# Side-chain replacements in a minibinder for a GNAT acetyltransferase

The target is an acetyltransferase (GNAT) family protein from Halogeometricum.

Target sequence: MTPSVTVRPVASFAEFRAGSRVVRLAWRAAFDHIISEAALPPTELDEDRASELKAAYETASAANESHIVAVADEESADTGGAVTGGESIVGYARGVWDPVRTESFAADDDAELRALYVRPDHWGEGIGSALLSSLESNAPAGVDRLALQTFADNEDGCAFYRTRGFEVVGENTYEVGDESYPTVVFAKPLEAE

Starting binder: SLEEMVREEIEYLKEEYPELRELTPGQRRRLFLRVLKVMKRGKPERAREVVEAILVELAEYPM

The two are predicted to dock like this:
């Protein structure tokens, strides 16, 4: 039996915040053997960081970007007792369609997959593939290639992207705190309609 | 050189965006490379948009 998951645009700051938490949990689980503990994001944000996140949400809502979440349906037989909007968000992805807003590793006309994360306790359920497919179908007309970077030592992530039609097109670095880590750049052609 | 022009543009924008003085070395490199990208496209007037985008995005954990 496969749990039902709905993939859809972020609809509120509460969902954006829950998506941010998924990203932080996924970083800590996926990259703890790659980057230092000091560079890993905190699970909980302090007040200043939470205010910055609110500003990021407001800018993101106006930008030429896609911000999508994966929402786990409660099991039909579950009586969980507590309803929290944050716990139903189990995945987050972000696509950047405006070349002015893409990172420097993206070619002049590339769009960018800026984030693709699934809550660690929901890995292996096909949620990452669902998020990626949805994001690709959200790409505006005229977007011909989607690029991303990931830590070079992220073997599981690299395998995920290779299996889904991405190829390595370059190398880069990513700064986390005061540290610098090697990355690989993947790109995938998107078919025009 | 185009890199010198990028550095001059960023120095000029620090008057309007004083937050740029507080960036870490990694954040400064990220800004430099993104401004370089738009200036290579012959669109130096969009450097302000890059600055504004980066200042918002520093609260995010991309990838």
């Amino acid at each position: 039996m496969t749990p039902s998951v709905t993939v859809r645009p972020v609809a509120s700051f509460a969902e954006f915040r829950a998506g941010s938490r998924v990203v932080r949990l996924a970083w800590r689980a996926a990259f703890d053997h790659i980057i230092s503990e000091a560079a890993l994001p905190p699970t909980e944000l302090d007040e200043d960081r939470a205010s910055e996140l609110k500003a990021a949400y407001e800018t993101a809502s106006a930008a030429n970007e896609s911000h999508i979440v994966a929402v786990a349906d409660e099991e039909s037989a579950d009586t969980g007792g507590a309803v929290t909007g944050g716990e139903s968000i189990v995945g987050y992805a972000r696509g950047v369609w405006d070349p002015v807003r893409t990172e420097s590793f993206a070619a002049d006309d590339d769009a960018e997959l800026r984030a693709l994360y699934v809550r660690p306790d929901h890995w292996g359920e096909g949620i990452g593939s669902a998020l990626l497919s949805s994001l690709e179908s959200n790409a505006p007309a005229g977007v011909d290639r989607l690029a991303l970077q990931t830590f070079a030592d992220n073997e599981d992530g690299c395998a995920f992207y290779r299996t889904r039609g991405f190829e390595v097109v370059g190398e880069n670095t990513y700064e986390v705190g005061d540290e610098s880590y090697p990355t690989v750049v993947f790109a995938k052609p998107l078919e025009a309609e | 050189s185009l890199e010198e022009m990028v550095r001059e543009e960023i120095e000029y924008l620090k008057e309007e965006y004083p937050e740029l003085r507080e960036l870490t070395p990694g954040q400064r490199r990220r800004l430099f490379l993104r401004v370089l990208k738009v200036m290579k496209r012959g669109k130096p007037e969009r450097a302000r948009e890059v600055v504004e985008a980066i200042l918002v995005e520093l609260a995010e954990y991309p990838m």

All structures here are modelled, and all binding effects are computed from them rather than measured.

## Round 1

Should the binder carrying L58I and E60R be considered a downgrade from the start?

Prediction: No, essentially a lateral move. Binder E60 forms a salt bridge with target R94. R60 puts a like charge there instead, but adds packing against target L53, which may compensate. Binder position 58 contributes little contact either way. The start remains the working design.

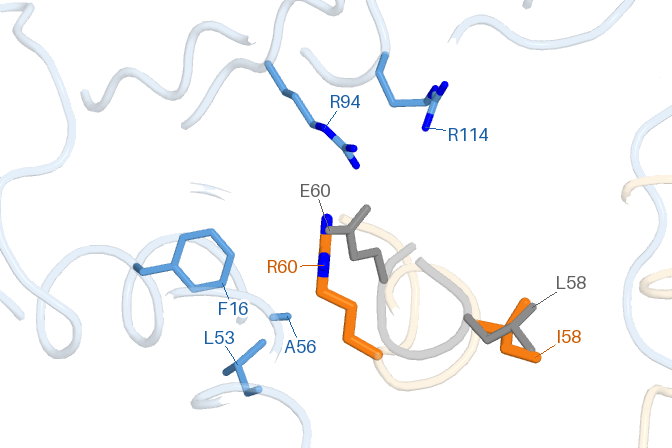
E60R and L58I near target L53, A56 and R94, with old side chains gray, new ones orange and target residues blue. Here and below, any dashes link polar atoms that lie close in one sampled model; the discussion ignores those that don't recur across predictions.

## Round 2

Could R41P and M63H cost the binder some of its predicted grip?

Prediction: No, the modelled grip stays about as before. Proline loses the salt bridge and backbone hydrogen bond to target D108, while histidine rests against target Y174 as methionine does. The pose shifts, and new packing against target V100 and W27 may offset the losses. Neither replacement is kept.

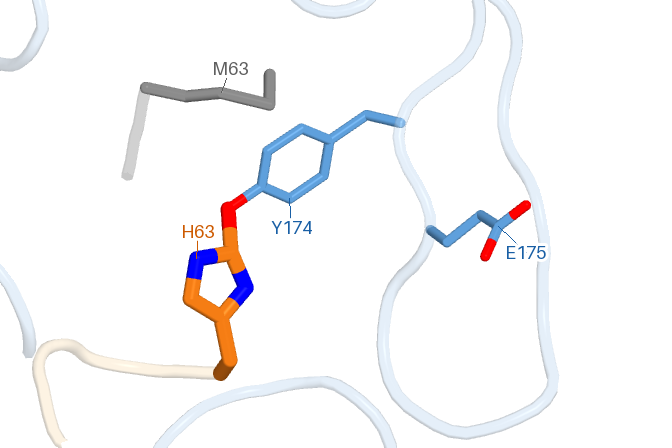
M63H beside target Y174 and E175, with the old binder laid onto the new pose.

## Round 3

Are G26K and P62W bad news for predicted binding?

Prediction: Yes, they are bad news. In the working design, G26 only grazes target E175, and P62 grazes target W27 and Y174. The variant cannot be placed reliably on the target, so contacts cannot explain the decline. Both replacements are dropped.

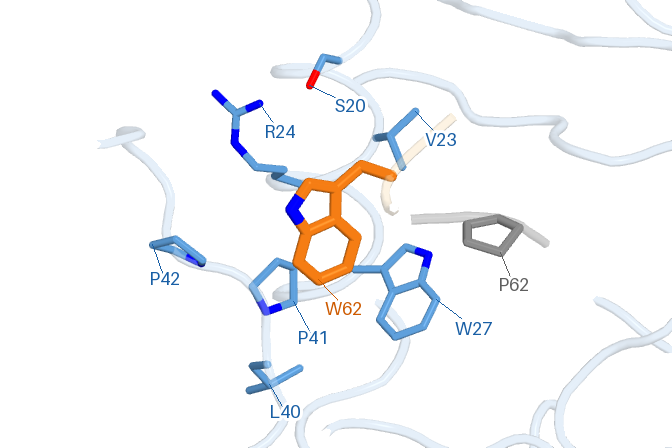
P62W near target V23, W27 and P41, with the variant laid onto the earlier pose.

## Round 4

Is it true that V38N and E60I leave predicted binding unaffected?

Prediction: No, computed binding rises. Binder N38 keeps valine's packing against target V100 and adds a hydrogen bond to its backbone. In a shifted pose, binder I60 trades the salt bridge with target R94 for contact with target F16 and V23, natural partners for a nonpolar side chain. Either replacement could be responsible, and both enter the working design.

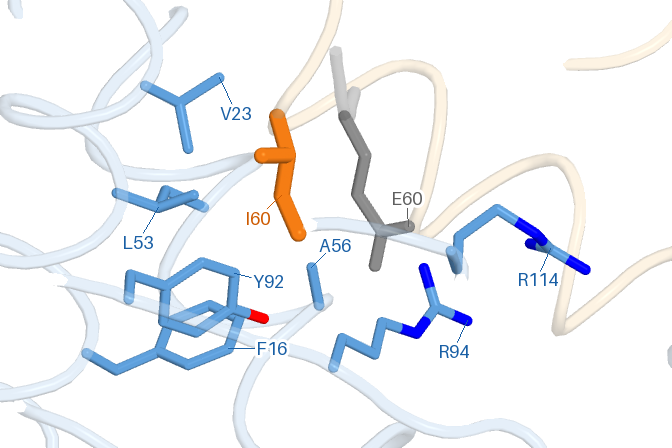
E60I among target F16, V23, A56 and R94.

## Round 5

What verdict would you give K37R and E57D?

Prediction: Favourable; modelled binding goes up. Binder R37 hydrogen-bonds to the backbone of target P99, T102 and E103, where lysine reaches that of E103 and A106. Binder D57, though shorter than glutamate, preserves the salt bridges with target R94 and R114. Their effects cannot be separated, and both are carried forward.

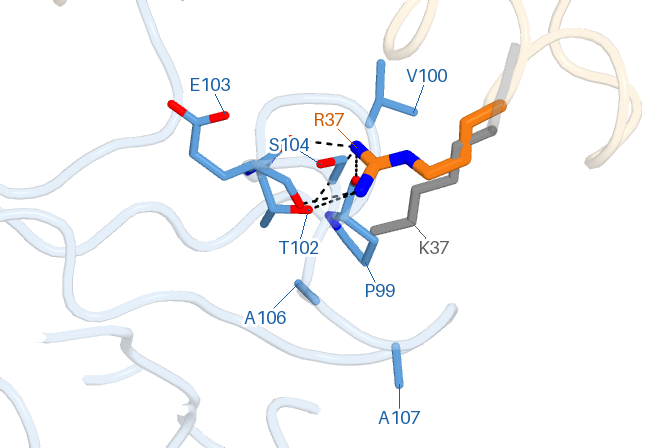
K37R beside target P99, T102, E103 and A106.

## Round 6

Suppose R46L and E52H are present. Is the design expected to become a poorer binder?

Prediction: Yes, a poorer one. Binder L46 still touches target V100 but cannot form arginine's salt bridge with target D98. Binder H52 only brushes target T59, against which glutamate packs. Which change matters is unresolved, and neither is kept.

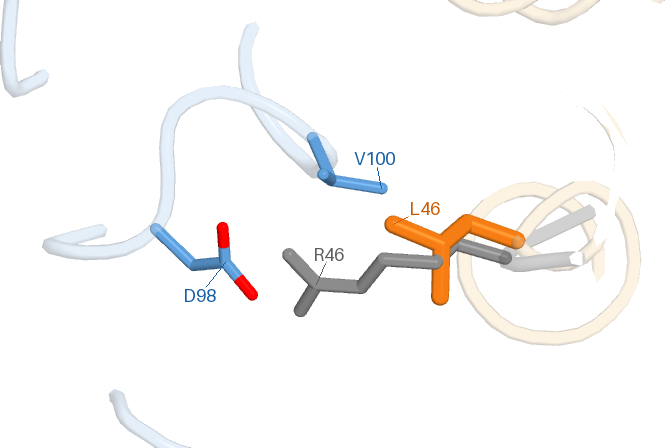
R46L beside target D98 and V100.

## Round 7

Should the variant with A53E and P62K count as a downgrade from the working design?

Prediction: Yes, a downgrade. Binder E53 gains salt bridges with target R94 and R114 but approaches the target's acidic E65 and E103. Binder K62 leaves proline's contacts with target W27, P41 and Y174 and lies against target R49, another positive charge. Repulsion at either site may outweigh the gains. The working design stands.

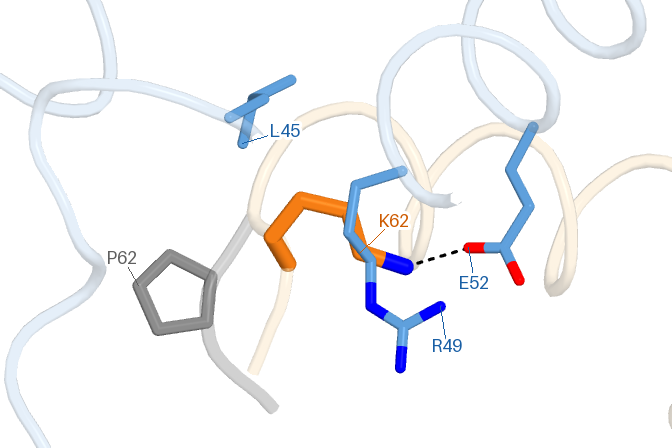
P62K near target L45, R49 and E52, with the old binder laid onto the new pose.

## Round 8

Could R37Q and N38F loosen the binder's modelled grip?

Prediction: Yes, the computed grip loosens sharply. Binder Q37 merely rests against target S104, giving up the hydrogen bonds to target P99, T102 and E103. Binder F38 still meets target V100, but its ring cannot replace the amide's hydrogen bond. Losing these polar anchors is a likely cause, and the pair is discarded.

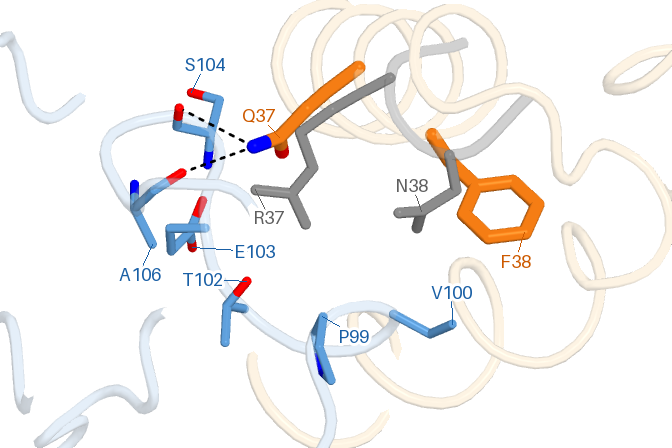
R37Q and N38F beside target P99, V100, T102, E103 and S104.

## Round 9

Would R30W and E52T leave predicted binding unchanged?

Prediction: No, computed binding drops steeply. Binder W30 hydrogen-bonds to target E103 and packs against it, but lacks arginine's salt bridge there and its contact with target Y174. Binder T52 stays against target T59 and adds a hydrogen bond to target R101. The lost charge pair is a plausible culprit, though it is not tested alone. Neither replacement stays.

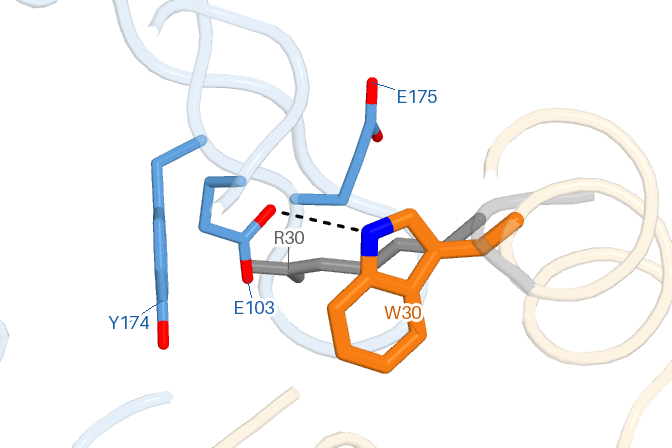
R30W near target E103, Y174 and E175.

## Round 10

What is your verdict on L58D and I60V?

Prediction: Strongly unfavourable; modelled binding goes far down. Binder D58 keeps a backbone hydrogen bond to target R49 but brings a negative charge near target E52. Binder V60, one carbon smaller than isoleucine, reaches target F16 but no longer V23. Repulsion, thinner packing or both may be responsible. The working design is unchanged.

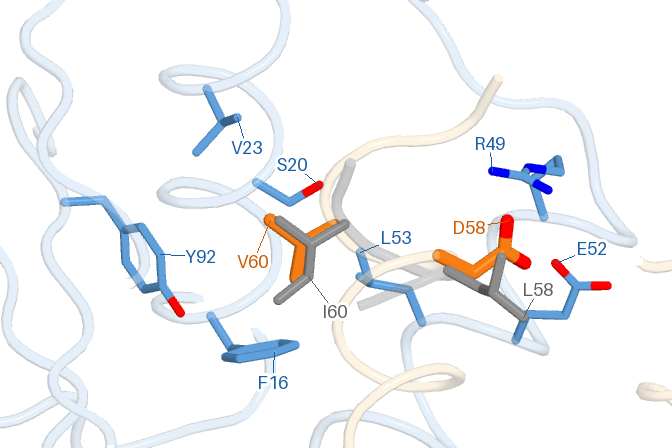
I60V and L58D near target F16, V23, R49 and E52.

## Round 11

Suppose the binder carries R34V and N38E. Is it predicted to bind more poorly?

Prediction: Yes, much more poorly. Binder R34 forms a salt bridge with target E103 and hydrogen-bonds to the backbone of target R101 and T102, whereas valine offers only packing. Binder E38, lacking asparagine's amide donor, loses the hydrogen bond to target V100. As in round 8, polar contacts with this stretch appear important. Both replacements are rejected.

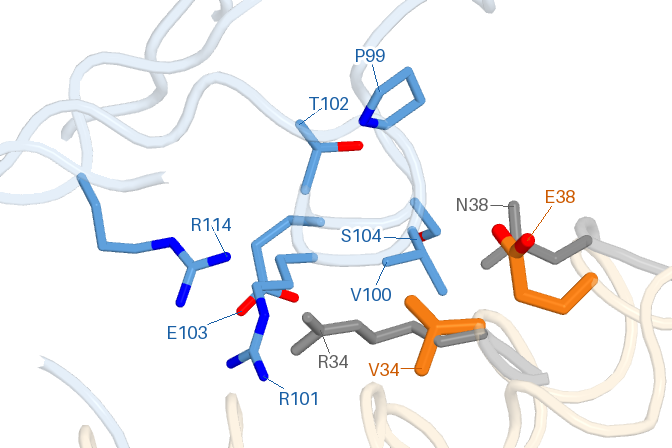
R34V and N38E beside target V100, R101, T102 and E103.

## Round 12

Is the variant with E52D and V56W a downgrade from the working design?

Prediction: Yes, a large one. Binder D52 loses contact with target T59. Binder W56 keeps valine's partners and also reaches target F16, H67 and R94, but binder I60 parts from target V23 and binder Y61 from target R114. The bulky ring may gain its contacts at its neighbours' expense, although E52D could also be to blame. Neither is kept.

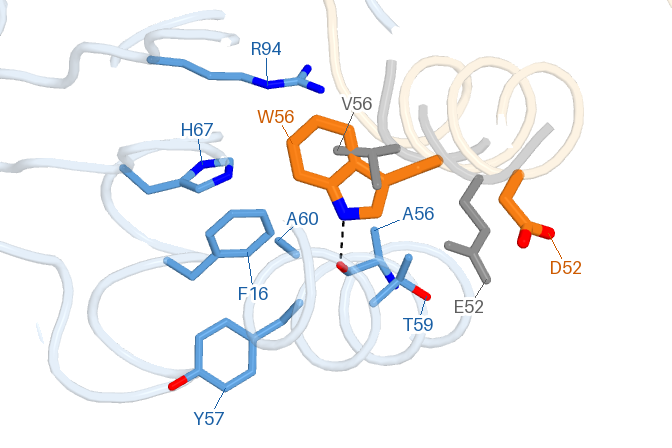
V56W and E52D among target F16, A56, T59, H67 and R94.

## Round 13

Is it true that R37K and Y61E make no difference to predicted binding?

Prediction: No, computed binding rises. Binder position 37 returns to lysine and its hydrogen bonds with target T102, E103 and A106. Binder E61 gives up tyrosine's packing against target V23, R114 and A115, and its backbone hydrogen-bonds to target R49. It also sits near the like charge of target E103, so the contacts do not clearly explain the gain. Both replacements join the working design.

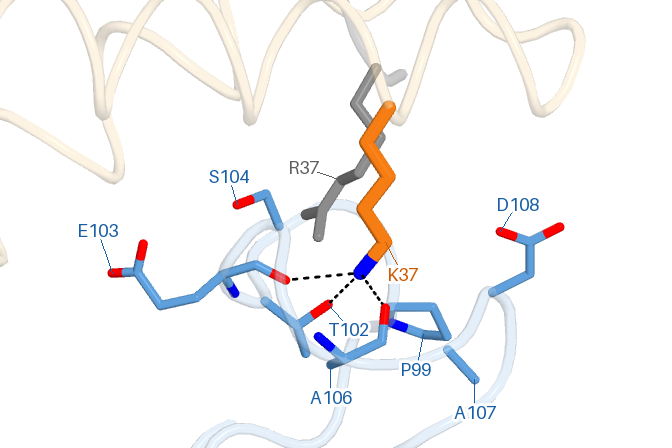
R37K beside target P99, T102, E103 and A106.

## Round 14

What verdict do L33S and I60L deserve?

Prediction: Strongly unfavourable; modelled binding falls a long way. Binder position 33 hardly meets target S104 with either side chain. Binder L60 keeps contact with target F16 but exchanges A56 for S20 and Y92. Leucine's shape may fit less well, or serine may destabilize the binder's helix; the contacts do not settle it. Both are dropped.

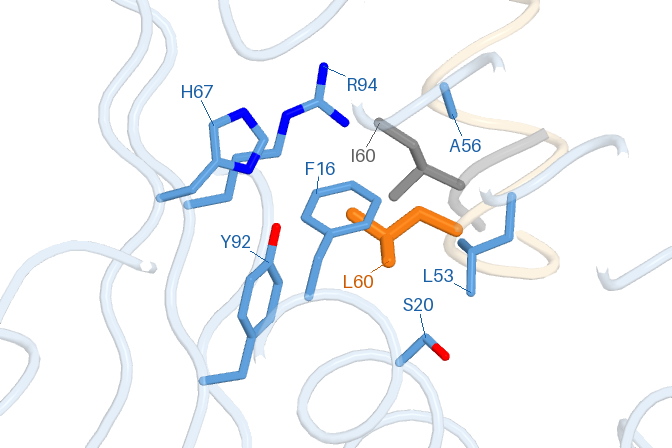
I60L among target F16, S20, A56 and Y92.

## Round 15

Suppose M39Y and R46K are present. Is the result expected to be a poorer binder?

Prediction: No, a better one. Binder position 39 has no lasting contact with the target before or after. Binder K46 stays against target V100 but loses the salt bridge with target D98. The contacts do not explain the improvement, though it suggests that this bridge, also lost in round 6, is dispensable. Both replacements are kept.

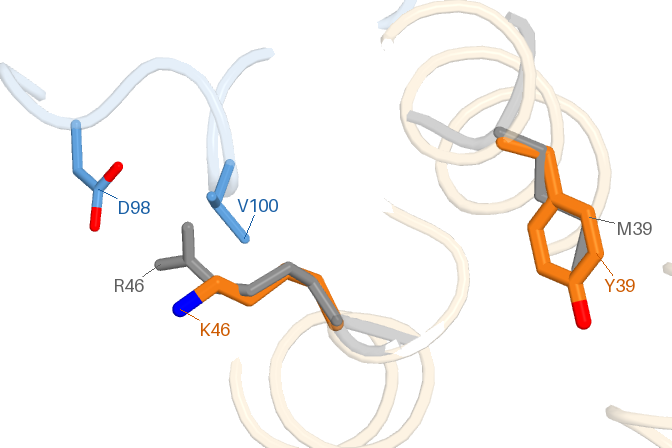
R46K and M39Y, shown with target D98 and V100.

## What the predictions favor

The best design is the one from round 15, which differs from the start by V38N, M39Y, R46K, E57D, E60I and Y61E. It is predicted to bind far better than the start, and its interface is modelled with confidence.

Final binder: SLEEMVREEIEYLKEEYPELRELTPGQRRRLFLRVLKNYKRGKPEKAREVVEAILVDLAIEPM

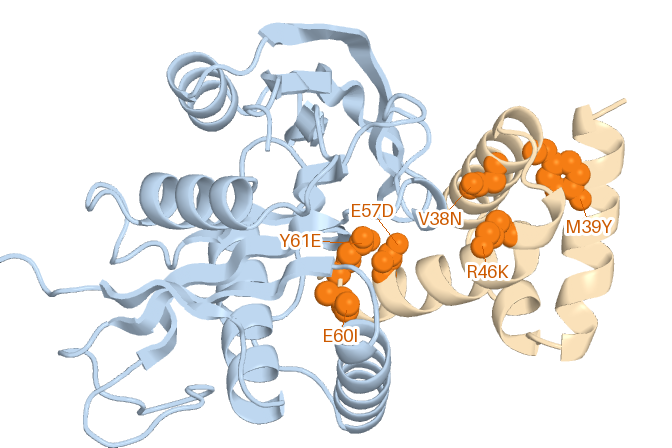
The final complex, with the target pale blue, the binder pale orange and side chains that differ from the start as orange spheres.

Because the replacements come in pairs, preferences at single positions are inferences. Along the binder's third helix, the predictions favor positive charges and hydrogen-bond donors: arginines at 30 and 34 for target E103, lysine or arginine at 37 for the target backbone around T102, and asparagine at 38 for the backbone of target V100.

Along the binder's fourth helix, they favor an acid at 57 for target R94 and R114, and modestly sized nonpolar side chains around it: alanine at 53 against target R101, valine at 56 against target A56 and T59, and isoleucine at 60 against target F16. Beyond the helix, binder P62 lies against target V23, W27 and P41.

The predictions weigh against stripping the binder's third helix of its charges and donors, adding acids at 53 or 58 near the target's own, placing tryptophan at 56, or replacing binder E52 or P62. Even valine or leucine in place of binder I60 calls for caution, since each appears in a variant predicted to bind far worse.